Designing an antibody Fv against Q10081

The target was the protein with UniProt accession Q10081: MSNLEFVYKYFNSLDVKELYDIYLLRTNVFVVEQKCAYPEVDEIDLKCGHLMLRNANGKLVAYARLIPEQQQTVRIGRVVVDPDERKNGYGRKLMLQALETSKQEFSSSKTFVLSSQEYAQPLYRSVGFKKCSDAYLEDGIPHVEMRLEL

The starting antibody Fv was: VH: QVQLVQSGAEVKKPGSSVKVSCKASGYTFTDYYMHWVRQAPGQGLEWIGAIDPSDSYTAYNQKFKGRATITADKSTSTAYMELSSLRSEDTAVYYCARGYEDTAMVPFDYWGQGTLVTVSS VL: QIQLTQSPSSLSASVGDRVTITCSASQSISYMYWYQQKPGKAPKAWIYGASSLESGVPSRFSGSGSGTDYTLTISSLQPEDFATYYCQQYSSYPLTFGGGTKVEIK

Structure prediction before any mutation:
């Protein structure tokens, strides 16, 4: 816990082990655990920042990607915590750091957005996001847009 | 150790109200949602609603909106569920349950012992 | 709202039997949660995220499924497994439960 380390890199600065760790974590949760048969790796990965949280043993325990959008907006996506590391508060720590890193890396940013399933709303509310849409279907699953304004 | 301790059983007449309490201990009360779920005798589970104790944001099952009021008192780490205009079909065991707050999979990981509310004339 | 249809509503089985319980959602969801409840007790979290066992849940339990169709399986039923099992979705408010499956001794 006390030896947690955040690492933020744009795609071209990732080394092969970092990329392996990111895709292992994302695919294990989004594809294997959630059983979503979608191409998990997409072109957005090539054009965004990658925020990694590592524990004292160097294990990647949480991850998010930071996607600059128009109108001074940053989208936070692929928010994930390693299944064996859940219930340690890493989701909240990751989100707080995602906001701080976005302010540093995208200094004109004023708005932060994400697409959330209903179950994840409490996490995003805990760091200041608020629901800003009615529910909509994303791949047949109800989601809501959430937003934080500076 | 997380504990959720609920108020005792109640017998109520139709048309009255009941307020069930749920006192939390062993964790930071404002870090987790508190949910309310009921179970009529011999029946399944029905979600009533939830509260975020940090700012009193609430979500309700539409079936109970207008009759259910969920509140929380941060100073006593206690959540409340009040159900008004009681009917005989509101006879049930009422549970509070903690919603785990993380990016992944939020089960109701701790439950209160249940409060039997009986509505009879 | 998302309706969950659990099947069967009850079953009788012997110790050692393989038991399968199904839960079908009216819409696609990402995760299914399962609870075990014994008479006079509050439900206990049992399976989360469709297939992850809660701490202390025996390995004879497994969960699977995606989209709209989910299962809970007990590979070799034990005396302590006689209970009612509920599925639950947490993808959309209002949160909803299946009607329950009572597993009884034959």
């Amino acid at each position: 816990m006390s030896n947690l380390e955040f690492v933020y890199k744009y795609f071209n600065s990732l080394d092969v082990k970092e990329l392996y760790d990111i895709y292992l974590l994302r695919t294990n949760v989004f594809v294997v655990e959630q059983k979503c048969a979608y191409p998990e790796v997409d072109e957005i990965d090539l054009k965004c920042g990658h925020l990694m949280l590592r524990n004292a043993n160097g294990k990647l325990v949480a991850y998010a990607r930071l996607i600059p959008e128009q109108q001074q907006t940053v989208r936070i996506g692929r928010v994930v915590v390693d299944p064996d590391e859940r219930k340690n508060g890493y989701g909240r720590k990751l989100m707080l750091q995602a906001l701080e890193t976005s302010k540093q890396e995208f200094s004109s940013s004023k708005t932060f957005v994400l697409s959330s399933q209903e179950y994840a709303q409490p996490l995003y509310r805990s760091v200041g996001f608020k629901k800003c849409s009615d529910a909509y279907l994303e791949d047949g699953i109800p989601h809501v847009e959430m937003r934080l304004e500076l | 150790q997380v504990q959720l301790v609920q108020s005792g059983a109640e017998v109520k007449k139709p048309g009255s109200s009941v307020k069930v309490s749920c006192k939390a201990s062993g964790y930071t009360f404002t870090d987790y949602y508190m949910h309310w779920v009921r179970q009529a005798p011999g029946q399944g589970l029905e979600w009533i609603g939830a509260i975020d104790p940090s700012d009193s944001y609430t979500a309700y099952n539409q079936k109970f909106k207008g009759r259910a009021t969920i509140t929380a008192d941060k100073s006593t780490s206690t959540a409340y569920m009040e159900l008004s205009s009681l009917r005989s079909e509101d006879t049930a065991v009422y549970y509070c349950a903690r919603g785990y707050e993380d990016t992944a999979m939020v089960p109701f990981d701790y439950w209160g012992q249940g409060t039997l509310v009986t509505v009879s004339s | 709202q998302i309706q969950l249809t659990q099947s069967p509503s009850s079953l009788s089985a012997s110790v050692g039997d393989r038991v399968t319980i199904t839960c079908s959602a009216s819409q696609s969801i990402s995760y299914m949660y399962w609870y075990q409840q014994k008479p006079g007790k509050a439900p206990k979290a049992w399976i989360y995220g469709a297939s992850s066992l809660e701490s202390g849940v025996p390995s004879r339990f497994s969960g699977s499924g995606s989209g709209t169709d989910y299962t809970l399986t007990i590979s070799s039923l034990q005396p302590e497994d006689f209970a009612t099992y509920y599925c639950q979705q947490y993808s959309s408010y209002p949160l909803t439960f299946g009607g329950g499956t009572k597993v009884e001794i034959k």

The site in question took in a helical stretch from E118 to S126, the loop residues V79, V81 and R86 to G89, and flanking residues such as E33, Q34 and P142. Target residues carry no prefix here, while H: and L: mark the binder's heavy and light chains, each numbered sequentially. All the structures and binding outcomes were computed rather than measured. At each step, a script made one or more swaps in the best design so far, the incumbent.

1. H:A104->F in CDR-H3, with L:G49->A and L:E54->Q in CDR-L2, left the modelled interaction as poor as before. Neither this variant nor the start could be placed reliably on the target, so there were no contacts to interpret.

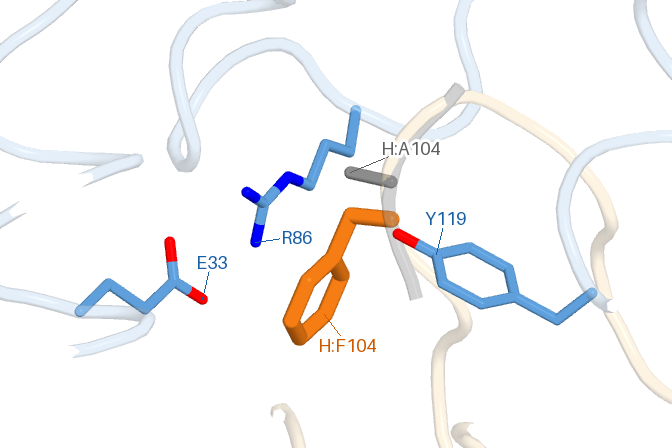
H:A104->F near target E33, R86 and Y119, with the old side chain gray, the new one orange and target residues blue. Throughout, dashed lines are the polar contacts of just the one model drawn; the description keeps to bonds found in a majority of the models.

2. H:D52->Y in CDR-H2, again with L:G49->A and L:E54->Q, made no predicted difference. The binder's position remained uncertain, and the start remained the incumbent.

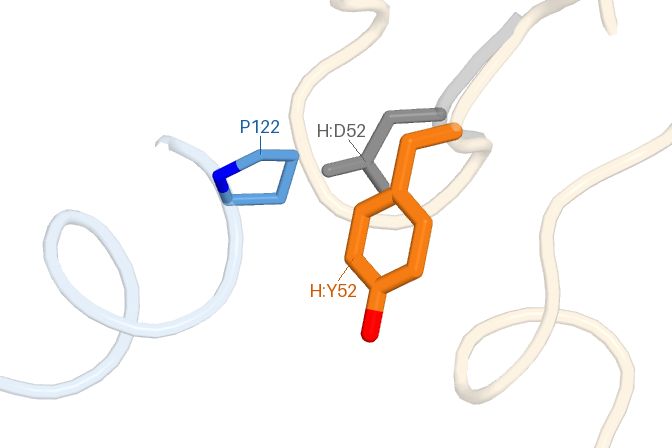
H:D52->Y near target P122, with the old binder laid onto the new pose.

3. L:Y31->K in CDR-L1 and L:Y90->V in CDR-L3 left the prediction equally poor. Trading two rings for a charged side chain and a small branched one produced no dependable binding mode.

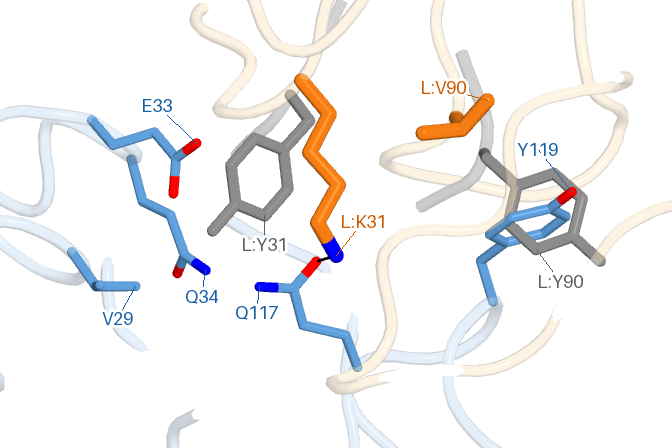
L:Y31->K and L:Y90->V with target V29, E33, Q34, Q117 and Y119.

4. With H:Y33->W in CDR-H1, plus L:G49->A and L:E54->Q, the modelled interaction got stronger. The binder now had a defined position, with H:W33 lying against Q121, P122 and R125. L:A49 only grazed E33 and R86, as L:Q54 did K87. The light-chain pair had twice failed to help, so the tryptophan was the likely cause, perhaps because its broad ring covered more of the proline and arginine. All three swaps were carried forward.

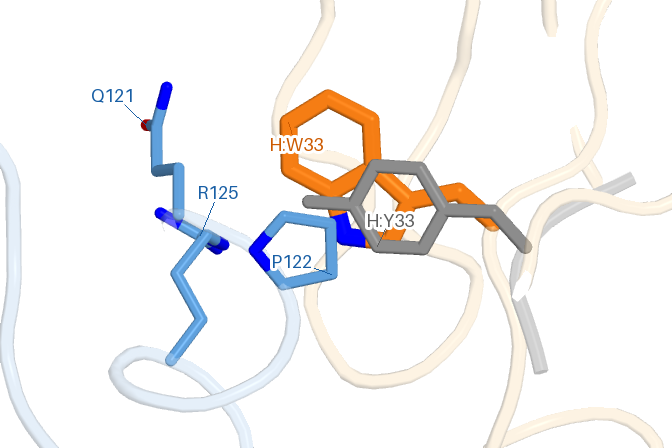
H:Y33->W with target Q121, P122 and R125.

5. H:W33->Y, with L:S28->G and L:S30->G in CDR-L1, was predicted to destabilize the complex. The defined position was lost. L:S28 had had no lasting contact, but L:S30 had touched Q34 and hydrogen-bonded to Q117, so its removal may have mattered alongside the tryptophan's. The incumbent stayed.

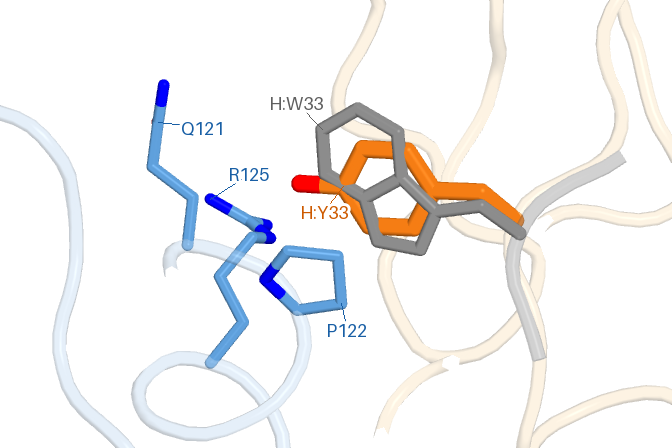
H:W33->Y with target Q121, P122 and R125.

6. Pairing H:W33->Y with H:S54->Y in CDR-H2 weakened the modelled interaction, and both were dropped. H:S54 had not engaged the target consistently, and a ring there apparently could not replace the tryptophan's packing: the placement became unreliable again.

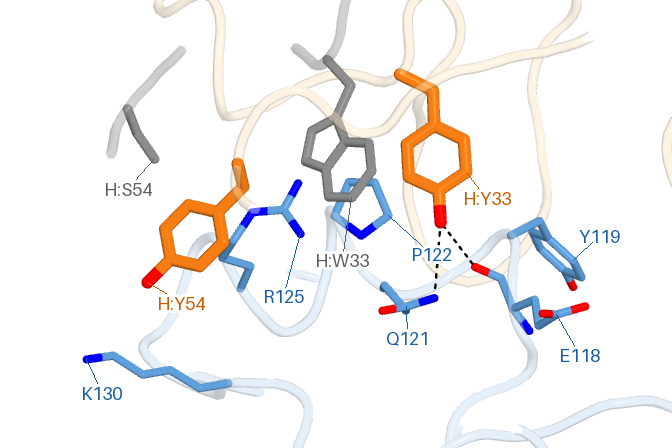
H:W33->Y and H:S54->Y with target Q121, P122, R125 and K130.

7. H:W33->Y, with H:A50->W in CDR-H2, gave a complex predicted to be less stable than the incumbent. Moving the tryptophan to a position with no steady contact left the binding mode unresolved, suggesting that the ring's location mattered.

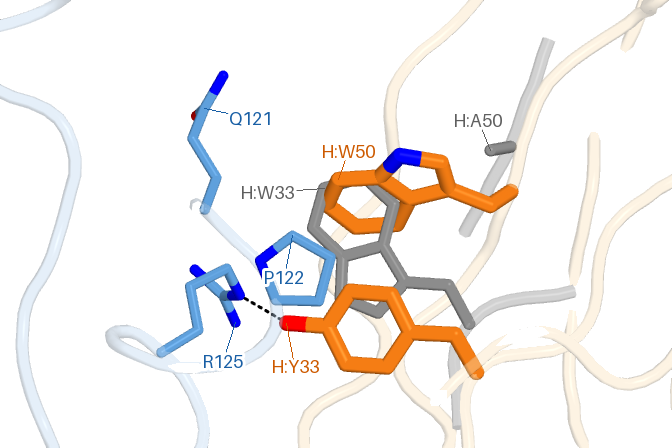
H:W33->Y and H:A50->W with target Q121, P122 and R125.

8. H:E101->Y and H:M105->Y, both in CDR-H3, made the modelled interaction much stronger. H:E101 had rested against Y119 and P122; the tyrosine packed against R92, P122 and L123, and its backbone hydrogen-bonded to that of L123. H:Y105 lay against K87, as the methionine had. A ring plausibly suited the proline and leucine surface better than a carboxylate, although neither swap was tested alone. Both entered the incumbent.

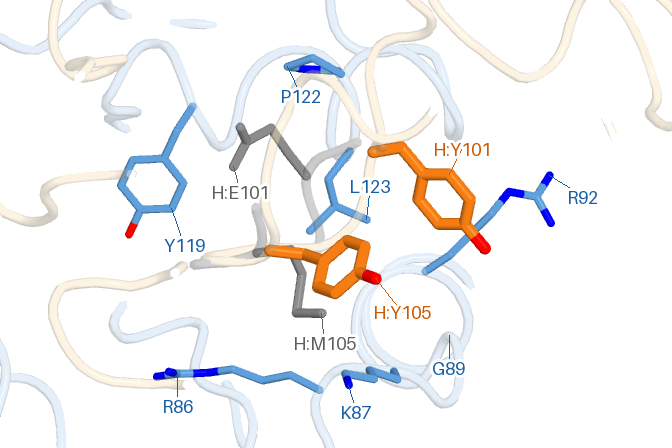
H:E101->Y and H:M105->Y with target K87, R92, Y119, P122 and L123.

9. H:D102->E and H:A104->Y in CDR-H3, with L:A50->T in CDR-L2, were predicted to destabilize the complex and were discarded. H:D102 had only brushed R86 and G89 to G91, whereas the glutamate hydrogen-bonded to the backbone of G91 and R92. H:Y104 kept the alanine's R86 contact, added V80 and V81, and bonded to the V79 backbone. L:T50 made no steady contact. L:Y90 lost its packing against E118, but overall the contacts did not explain the decline.

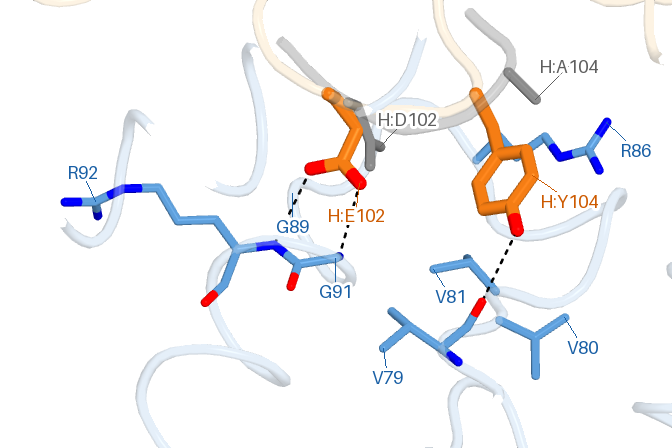
H:D102->E and H:A104->Y with target V79, V80, V81, R86, G89, G91 and R92.

10. After H:D102->E, together with L:S52->E in CDR-L2, the modelled interaction got weaker, so the incumbent stood. H:E102 hydrogen-bonded along the backbone from G89 to R92, while L:E52, like the serine, found no regular partner. However, packing was lost between H:Y101 and P122, H:A104 and R86, and H:Y105 and K87. The longer acid may have gained its bonds by displacing its neighbours.

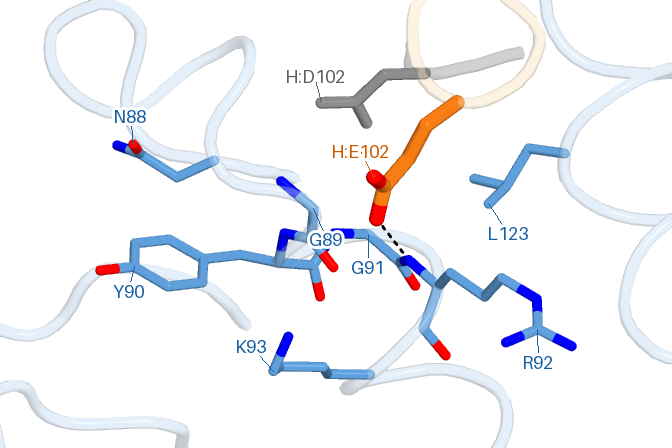
H:D102->E with target N88 to K93 and L123.

11. H:W33->Y, H:Y101->W and H:Y105->M were predicted to destabilize the complex greatly and were not kept. They changed three rings that had covered K87, R92, P122, L123 and R125, and no trustworthy placement survived. The damage could not be assigned to any one swap.

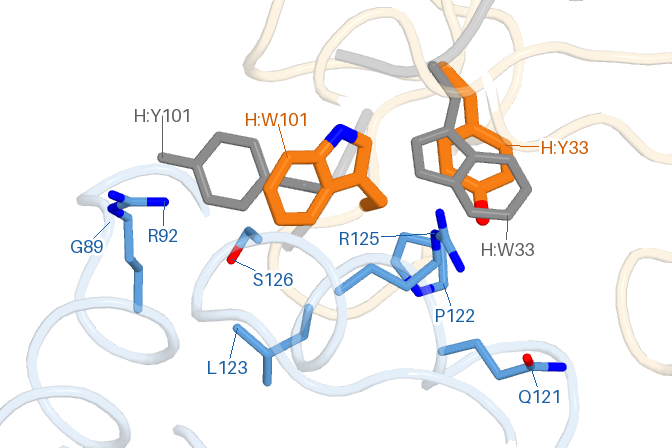
H:Y101->W and H:W33->Y with target R92, Q121, P122, L123 and R125.

12. H:G99->E and H:T103->F in CDR-H3 strengthened the modelled interaction, and both were carried forward. H:T103 had merely skimmed R86, Y119 and L123; the phenylalanine settled among V79, V81, Y119, A120 and L123. H:E99 gained only glancing contact with Y119 and P122. Filling the hydrophobic pocket was probably the main benefit, apparently outweighing lost salt bridges from H:D52 to R125 and H:D55 to K130, and the approach of H:R98 to the like-charged K87.

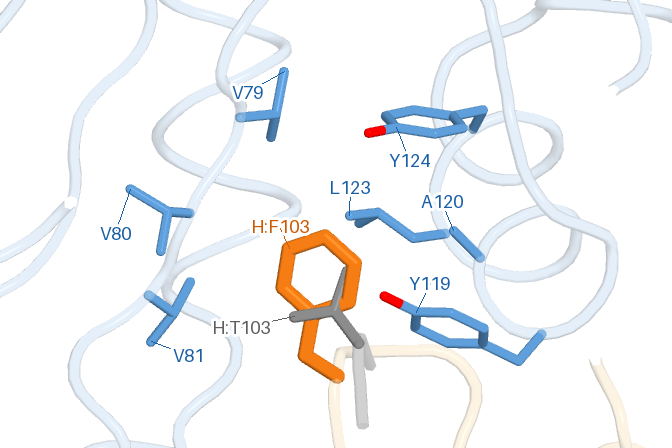
H:T103->F with target V79, V81, Y119, A120 and L123.

13. With H:W33->Y, H:E99->G and H:F103->T, the modelled interaction became much weaker, and the incumbent held. This time H:Y33 retained the packing against P122 and R125 and added a hydrogen bond to R125. Both salt bridges returned, but H:G99 had no steady contact and H:T103 only grazed Y119. The emptied pocket seemed the likeliest cost, though the swaps were not separated.

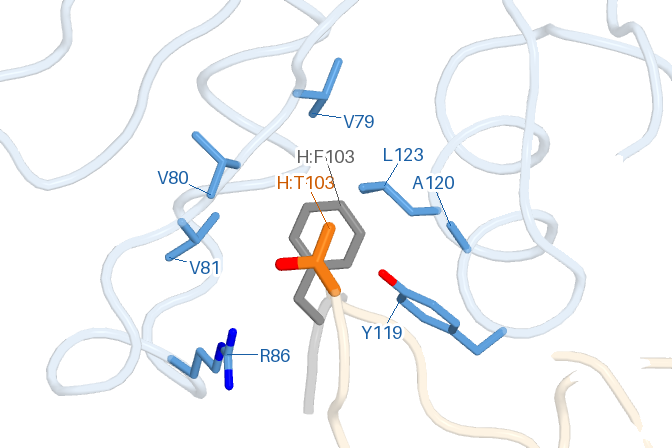
H:F103->T with target V79, V81, Y119, A120 and L123.

14. H:F103->L alone left predicted stability about the same. Leucine kept V79, V81 and L123, exchanging Y119 and A120 for V80, G91 and Y124. The two salt bridges reappeared, while H:Y57 lost a hydrogen bond to Q121. The pocket thus seemed to want hydrophobic bulk, aromatic or not. The incumbent kept its phenylalanine.

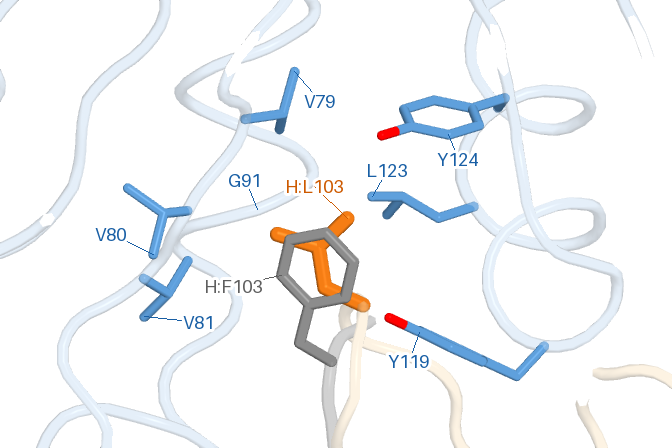
H:F103->L with target V79, V80, V81, G91, Y119, L123 and Y124.

15. L:Q27->L in CDR-L1 was predicted to stabilize the complex and joined the incumbent. The glutamine had scarcely reached L137 and P142, whereas leucine packed against P142, a reasonable match of nonpolar surfaces. Elsewhere, H:D52 regained its salt bridge with R125, H:D102 bonded to the backbone of K87 and G89, and H:R98 no longer sat close to K87, though H:Y101 lost its R92 contact and its bond to L123. Part of the benefit may therefore have been indirect.

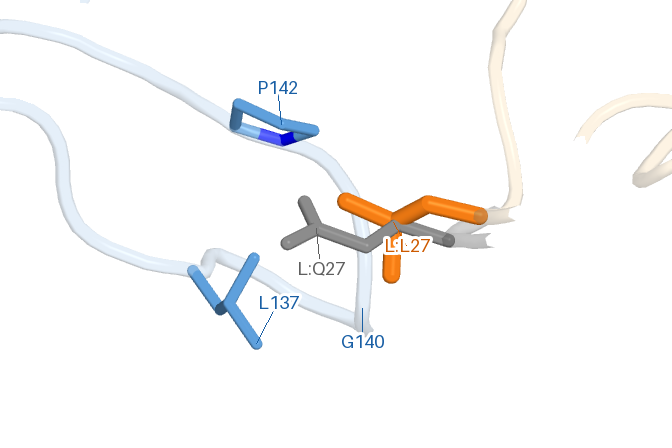
L:Q27->L with target L137, G140 and P142.

16. H:D102->E with H:A104->Y made the modelled interaction much weaker, and neither was kept. The acid's backbone partners shifted from K87, G89 and G91 to K87, N88 and G89. H:Y104 pressed against V29, R86 and Y119, where alanine had only brushed the latter two. Meanwhile H:F103 lost V81, L:Y31 lost Y119 and L:Y48 lost K87, suggesting that the added bulk disturbed an existing fit.

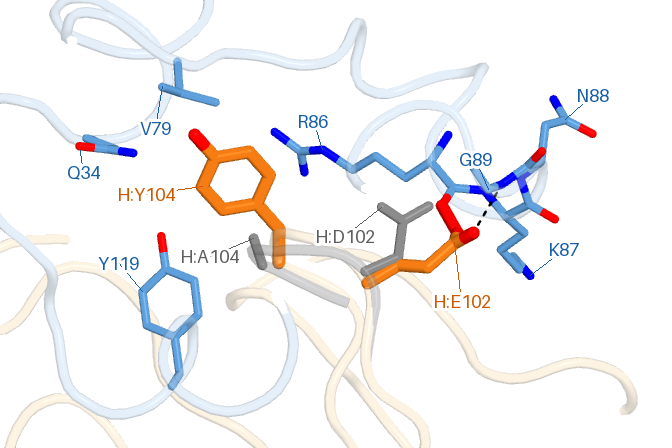
H:D102->E and H:A104->Y with target R86, K87, N88, G89 and Y119.

The best design was the one from step 15, with a far stronger modelled interaction than the start. It carried H:Y33->W, H:G99->E, H:E101->Y, H:T103->F, H:M105->Y, L:Q27->L, L:G49->A and L:E54->Q.

Its sequence was: VH: QVQLVQSGAEVKKPGSSVKVSCKASGYTFTDYWMHWVRQAPGQGLEWIGAIDPSDSYTAYNQKFKGRATITADKSTSTAYMELSSLRSEDTAVYYCAREYYDFAYVPFDYWGQGTLVTVSS VL: QIQLTQSPSSLSASVGDRVTITCSASLSISYMYWYQQKPGKAPKAWIYAASSLQSGVPSRFSGSGSGTDYTLTISSLQPEDFATYYCQQYSSYPLTFGGGTKVEIK

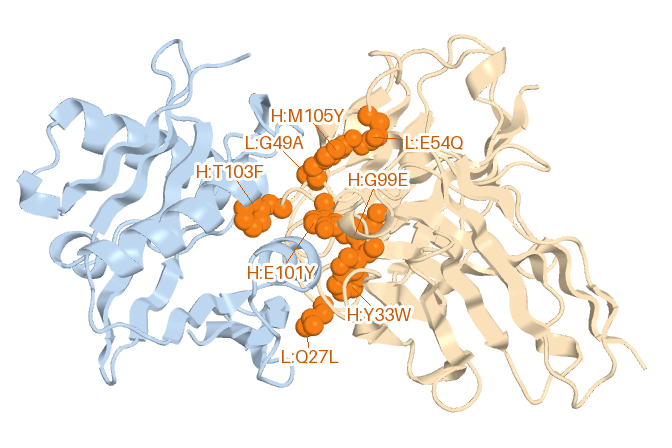
The whole final complex, with the target pale blue, the binder pale orange and side chains that differ from the start as orange spheres.

So what did this target want? The predictions favored a broad ring, H:W33, against P122 and R125; a bulky hydrophobe, H:F103 or H:L103, among V79, V81 and L123; and a nonpolar L:L27 against P142. As a pair, they also favored H:Y101 on P122 and L123 and H:Y105 on K87. Polar contacts surrounded this packing in the final model: the short acid H:D102 bonded to the backbone of K87, G89 and G91, H:D52 and H:D55 paired with R125, and light-chain serines and tyrosines engaged E33, Q34 and Q117 to Y119.

The predictions went against every combination that returned H:W33 to tyrosine or lengthened H:D102 to glutamate, the latter with or without a tyrosine replacing H:A104. They favored filling the hydrophobic pocket while keeping the residues on either side of H:F103 short, even where larger ones made new contacts.